# Fitting a minibinder to a SnoaL-like domain

How can a small protein grip a site where aromatic and aliphatic side chains lie among charged groups? It must cover nonpolar surface without leaving polar atoms short of partners. That is the problem posed by this target, a SnoaL-like domain-containing protein. All binding outcomes here are predictions drawn from modeled target–binder complexes, so neither structures nor results are measured.

Target sequence: MSPKEIIEQFVEAFNKADYNSLANLYATDAINHQVAEGPITGRENIRKMFKLAFETADMICIVENIFEDNEWGILEWKDPLGLRGCGLFHIKRGKIAFQRGYWDKLSFLRLHNLPLPTK

Starting binder: SSDDDPEFFKELQEMLREAMPHYWSLLHFALIQAAIEAFDNPAVRKALLEEMPGIYGVTLESLKNEEILEEVLRAVAKAKMALGLPTPIAVQI

Predicted starting complex, target first:
């Protein structure tokens, strides 16, 4: 499957809160690196993170654009609060091998009325 | 139980505020803040007692344990869902 097709499946599973189908899109040793947070390594750790998020939060991805170039895909998204972001996906052998998410940490903190972390 | 202890939930709010800097995850921050706000609602407090009967045993030190914090956060989310109340929006892609 092309990177765009993988990203489309990602968005579908994400918006259904299907953390098992989401996790299965990743390679066993995949890295999910949200720049505002830090990397998470391994399909099972990624599954655990999605499970918590879907159990405790409304996870709604609104697609703005999907681009692809060879083995790479880019998902431009927004959420219902108006936070925008860009996910970069490297697809190898039909799986997400590497993901990096770019979204503004200060905007997230402001949208959620959170103080700046001291750590 | 239909009976809650509002003074405990005021203490729980303070414990959560004090525990918050111990965590660095933005998802945890958003969920903790939402829980603090939800505890002002008596219906949420009652529903929470059903979801987590052991909540009166929670302490500041126990909240620094990620598994215990997440149990509290899951219970709050379940209580809010049972009441038809919104949970936080948190998309990280």

The 93-residue binder meets the target through helix 2, helix 6 and its C-terminal tail. Each mutant is built on and compared with the incumbent, the best design so far.

## The helical body

Q: What does phenylalanine in place of His22 do in binder helix 1?

A: It is predicted to be harmless but no help, and is not kept. Neither ring makes lasting contact with the target.

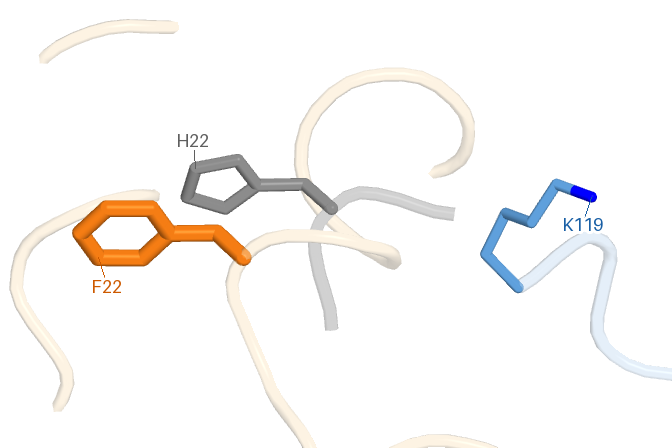
Phenylalanine in place of His22 with target Lys119, showing the old side chain in gray, the new in orange and the target in blue. Throughout, dashed lines are the polar contacts of just the one model drawn; a bond that most other predictions lack is treated as absent in the text.

Q: What about aspartate in place of Glu70, in helix 6?

A: The calculation has no real preference, so glutamate stays. Both acids touch target Leu52, suggesting that the extra methylene matters little.

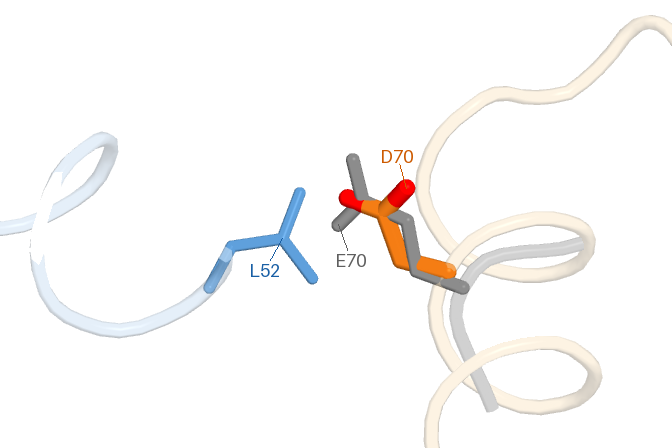
Aspartate in place of Glu70, with target Leu52.

Q: How does helix 6 respond to asparagine in place of Ala77?

A: The mutant is predicted to bind more weakly. Alanine rests against target Thr56, where a larger, polar group may not fit, but the mutant cannot be placed reliably enough to tell.

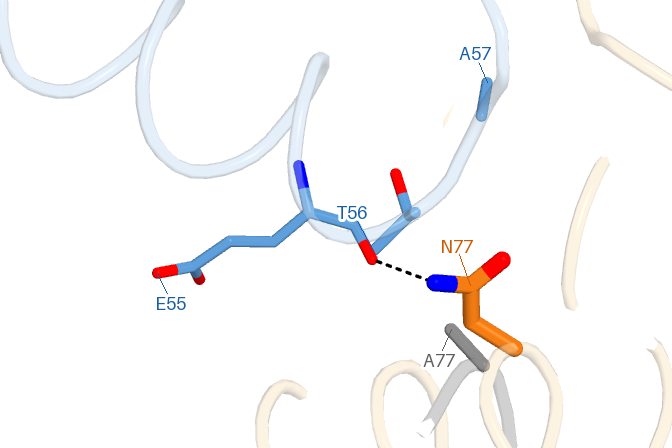
Asparagine in place of Ala77, with target Glu55, Thr56 and Ala57.

Q: What if valine in place of Phe29, in helix 2, accompanies asparagine in place of Ala77?

A: The calculation disfavors the pair. Phe29 lies against target Leu114 and Pro117, while the mutant's arrangement is uncertain. Asparagine alone is already disfavored, so valine's own effect is unknown.

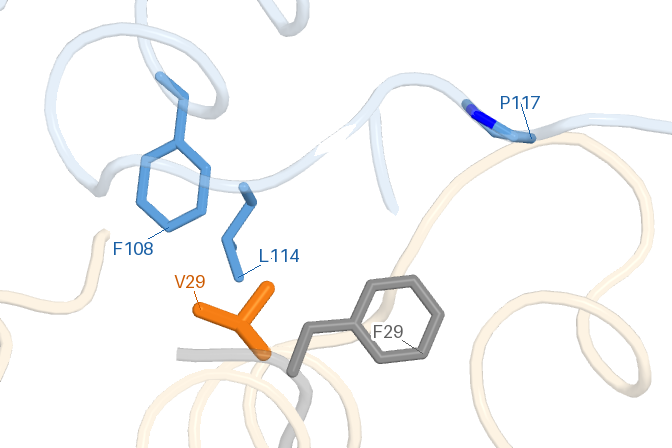
Valine in place of Phe29, with target Phe108, Leu114 and Pro117.

## The tail along the target's loop

Q: What comes of valine in place of Ala90, in the tail?

A: Much tighter binding is predicted, and this mutant becomes the incumbent. The backbone hydrogen bond to target Asp58 persists, while the branched side chain adds contact with target Ala57 and Phe108. Valine probably fills nonpolar space that alanine leaves empty.

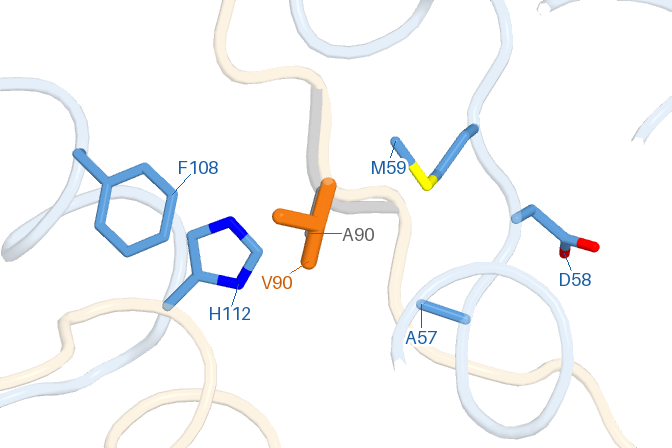
Valine in place of Ala90, with target Ala57, Asp58 and Phe108.

## The face of helix 2

Q: How does glutamine in place of Phe29 fare?

A: It is strongly favored by the calculation and joins Val90 in the incumbent. Both side chains touch target Leu114. Nearby, binder Trp24 gains contact with target Gly38, and binder Leu27 trades target Leu52 for Met49 while adding a backbone hydrogen bond to target Glu37. The benefit may therefore come from the neighboring residues settling differently.

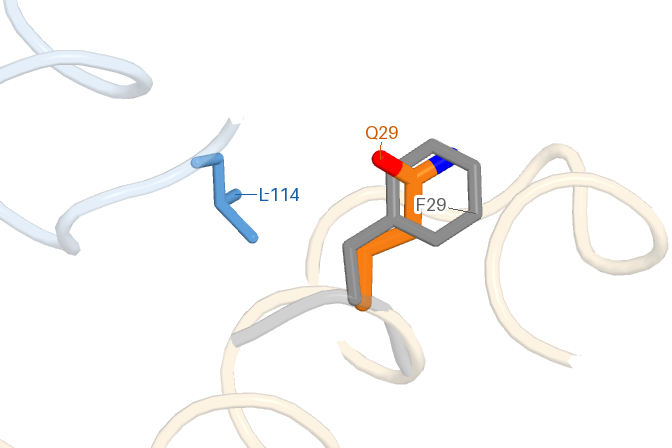
Glutamine in place of Phe29, with target Leu114.

Q: What does phenylalanine in place of Leu31 bring?

A: This mutation is predicted to be very harmful. The ring keeps leucine's contacts with target Leu52 and Thr56 and adds Ala53 and Ala57, but binder Ile89 loses target Asp79. Its bulk may disturb the tail's fit, so touching more residues need not mean fitting better.

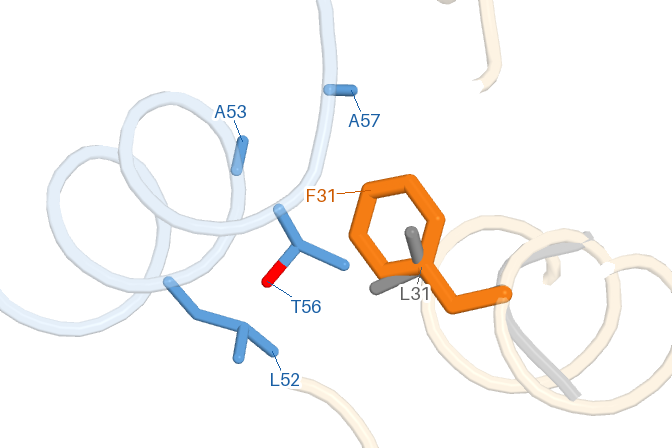
Phenylalanine in place of Leu31, with target Leu52, Ala53, Thr56 and Ala57.

Q: And glutamine in place of Leu26?

A: Binding is predicted to be far weaker. Glutamine still meets target Glu37, Trp103, Lys105 and Phe108, but the contacts that binder Trp24 and Leu27 gained with Gln29 disappear. An amide beside those aromatic rings probably gives up water without adequate compensation.

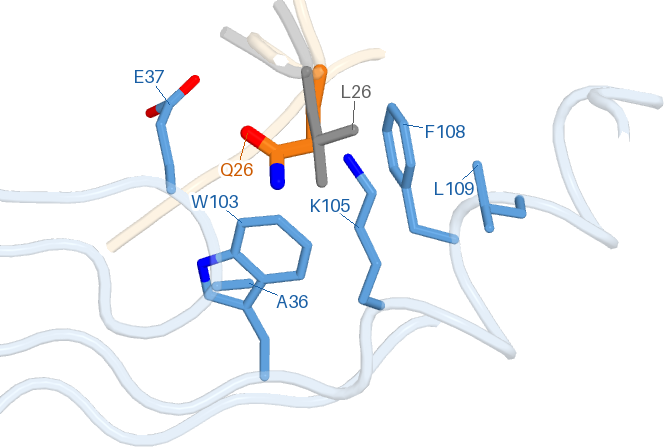
Glutamine in place of Leu26, with target Glu37, Trp103, Lys105 and Phe108.

Q: What happens with an isomer, isoleucine in place of Leu31?

A: The calculation disfavors it. The side chain retains target Thr56 but loses Leu52, and binder Trp24 and Leu27 part from target Gly38 and Met49, respectively. Branching closer to the backbone seems to give the wrong reach.

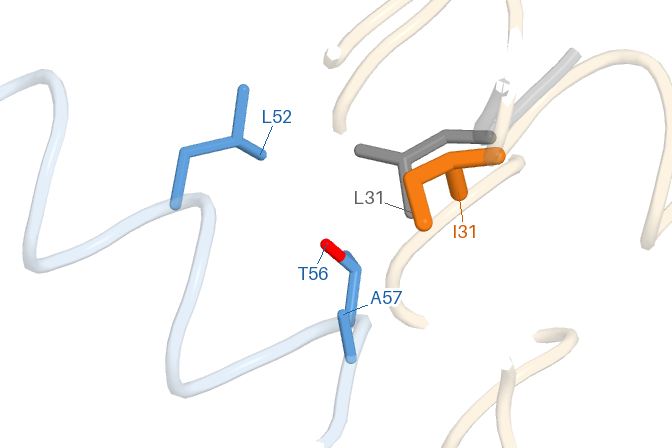
Isoleucine in place of Leu31, with target Leu52, Thr56 and Ala57.

Q: What is the effect of lysine in place of Ala30?

A: It is predicted to be harmful. Alanine nestles against target Phe108 and His112, whereas lysine keeps only His112. New hydrogen bonds from binder Gln33 to the target backbone come with lost contacts at binder Met20, Trp24 and Leu27. A long, charged side chain probably suits this spot poorly.

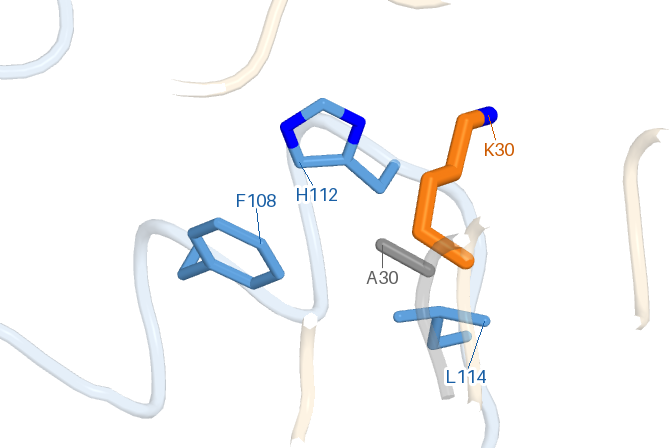
Lysine in place of Ala30, with target Phe108, His112 and Leu114.

Q: One turn along, how does tyrosine in place of Gln33 do?

A: Weaker binding is predicted. Either residue contacts target Asn113 and Leu114, but with tyrosine the hydrogen bond from binder Glu37 to target Asn113 is lost. That small difference may not explain the result.

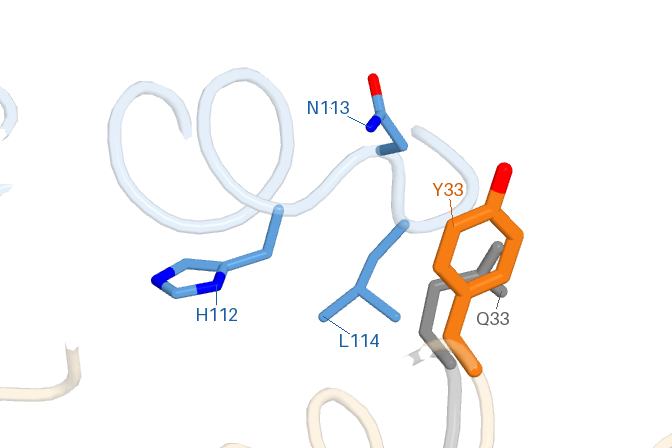
Tyrosine in place of Gln33, with target His112, Asn113 and Leu114.

## Helix 2 and the tail's tip

Q: What follows from valine in place of Leu31 together with phenylalanine in place of the terminal Ile93?

A: The pair is strongly disfavored by the calculation. Valine, like isoleucine, loses target Leu52. Phe93 stays in the target pocket lined by Phe10, Phe14, Cys61, Leu75 and Trp77, gaining a backbone hydrogen bond to Trp77 but losing target Phe89. Either mutation, or both, could be responsible.

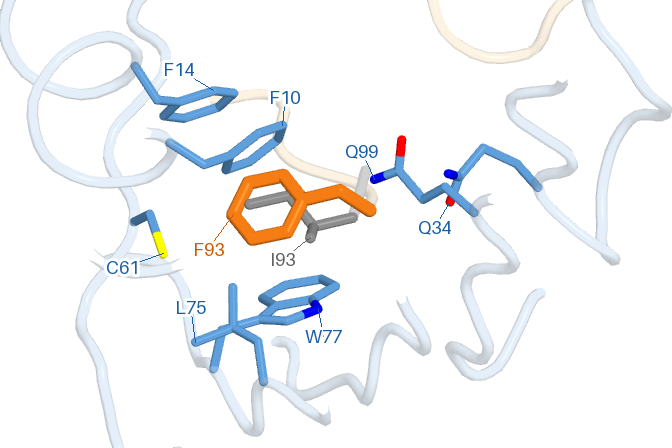
Phenylalanine in place of Ile93, with target Phe10, Phe14, Leu75 and Trp77.

Q: How does lysine in place of Leu31 compare?

A: This mutant is predicted to bind much more weakly. Lysine forms a hydrogen bond to target Thr56 but leaves Leu52, and binder Leu27 and His28 also lose contacts. The polar bond apparently cannot repay the lost nonpolar packing.

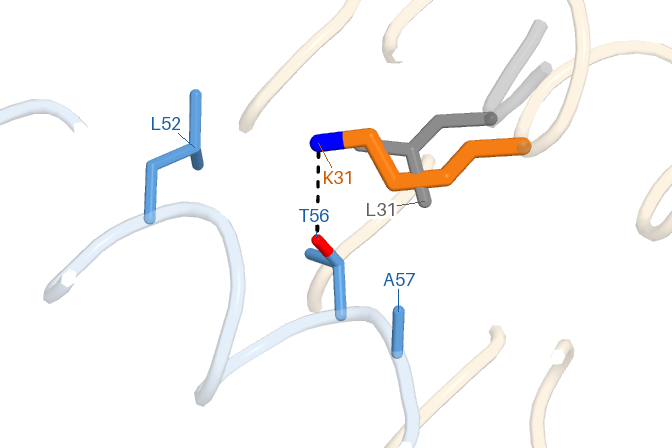
Lysine in place of Leu31, with target Leu52, Thr56 and Ala57.

Q: What about glutamate in place of Leu27?

A: A harmful effect is predicted. The backbone hydrogen bond to target Glu37 and the contact with target Ala53 survive, but target Met49 is released. Bringing two acids close together may add to the cost.

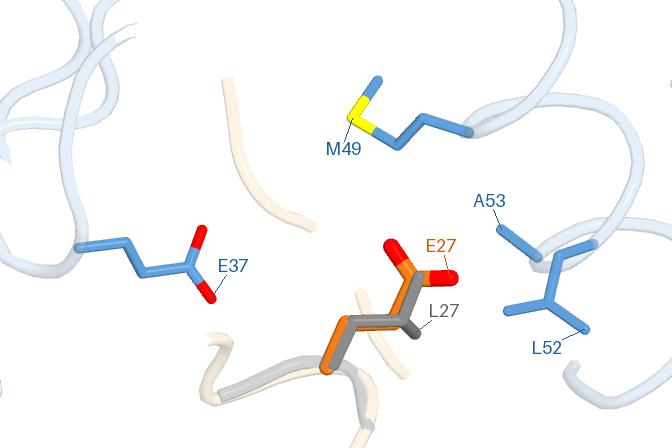
Glutamate in place of Leu27, with target Glu37, Met49 and Ala53.

Q: What does aspartate in place of the binder's own Glu37 do?

A: It is predicted to be harmless, and the incumbent stands. The shorter acid drops the hydrogen bond to target Asn113 and finds no regular partner, suggesting that this bond contributes little.

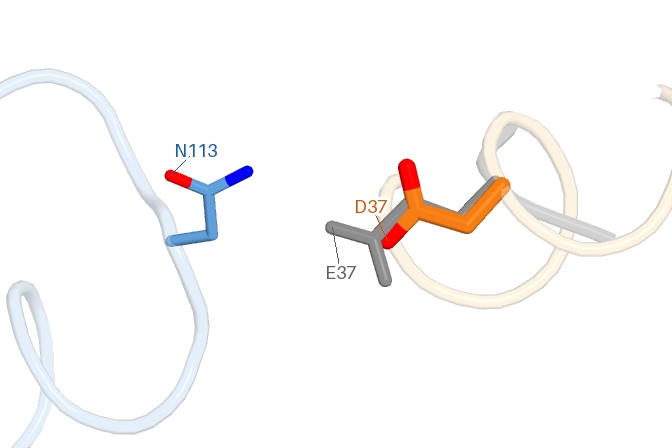
Aspartate in place of binder Glu37, with target Asn113.

## Helix 6 and the tail

Q: How do glutamine in place of Glu70 and asparagine in place of Gln92 fare together?

A: The calculation disfavors them. Binder position 70 still touches target Leu52. Asn92 keeps target Trp103 but loses Phe108 and the hydrogen bond to target Glu37, and it replaces binder Ile93 in making a backbone hydrogen bond to target Gln34. The visible changes center on the tail, though neither mutation is tested alone.

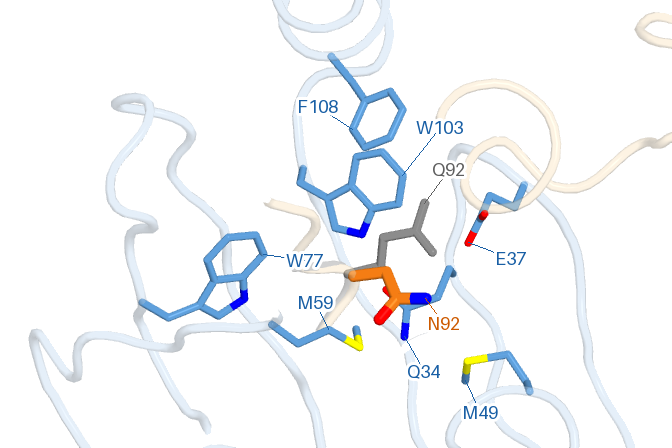
Asparagine in place of Gln92, with target Gln34, Glu37, Trp103 and Phe108.

Q: What about leucine in place of Thr87 with threonine in place of Val91?

A: The combination is predicted to be helpful, and both enter the incumbent. Leu87 gives up a hydrogen bond to target Asp58 and, along with binder Pro88, meets target Ala57. Thr91, shaped much like valine, keeps target Phe14, Ile60, Trp77 and Asp79, loses Met59 and hydrogen-bonds to the Ile60 backbone. The credit cannot be divided between them.

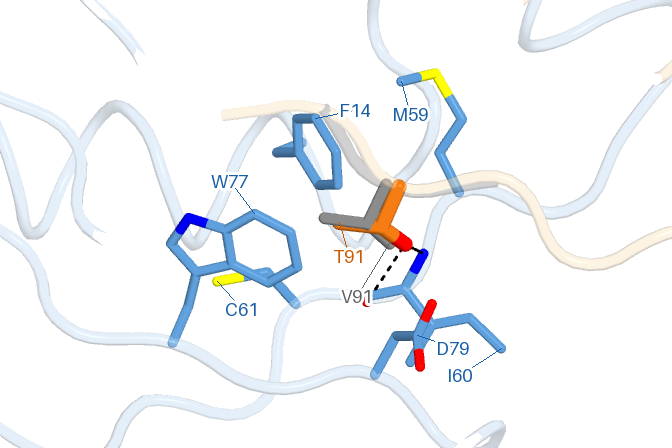
Threonine in place of Val91, with target Phe14, Ile60, Trp77 and Asp79.

Q: What happens with valine in place of Ile93?

A: Predicted binding is about the same, so isoleucine stays. Valine retains the pocket's aromatic contacts and loses target Cys61 and Leu75. A new backbone hydrogen bond to target Gln99 may compensate, as may binder Thr91 reaching Cys61.

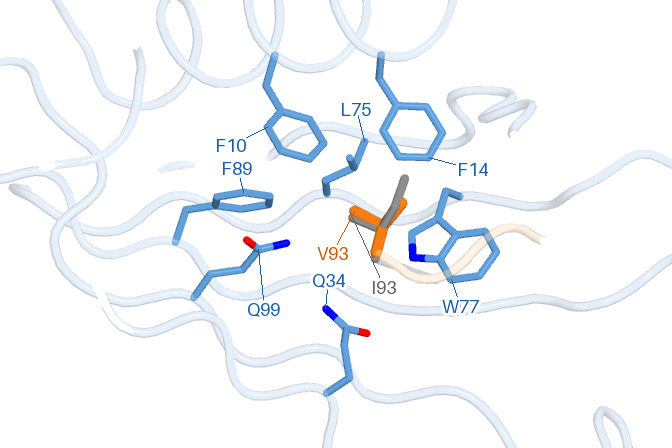
Valine in place of Ile93, with target Phe10, Phe14, Trp77, Phe89 and Gln99.

## The whole interface

The best design carries Gln29, Leu87, Val90 and Thr91. It is predicted to bind far more tightly than the start, with a confidently modeled interface.

Final binder: SSDDDPEFFKELQEMLREAMPHYWSLLHQALIQAAIEAFDNPAVRKALLEEMPGIYGVTLESLKNEEILEEVLRAVAKAKMALGLPLPIVTQI

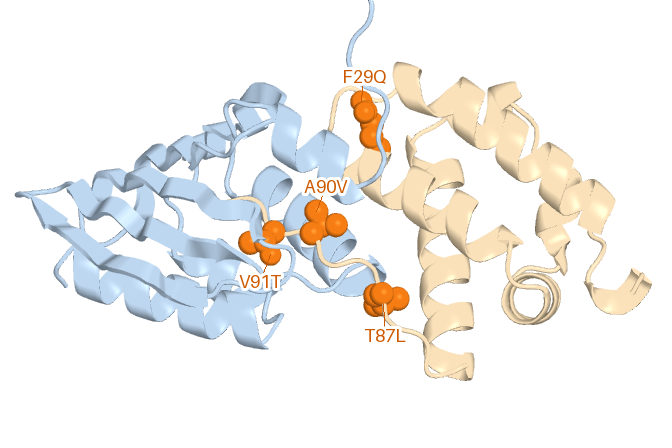
The final complex, with the target pale blue, the binder pale orange and side chains that differ from the start as orange spheres.

On binder helix 2, the predictions favor leucines at 26, 27 and 31, covering the target around Trp103, Met49 and Leu52, respectively. They prefer small alanines at binder positions 30 and 77, and glutamine over the aromatic residues compared at 29 and 33.

In the tail, they favor backbone pairing with target Asp58, valine at 90 against target Ala57 and Phe108, and isoleucine or valine at 93 in the aromatic pocket. Support for binder Leu87, Thr91 and Gln92 comes only from paired mutations.

They argue against polar or charged replacements for the helix 2 leucines, altered branching or added bulk at 31, and larger polar side chains at 30 or 77. An extra contact or hydrogen bond appears worthwhile only when the surrounding fit survives.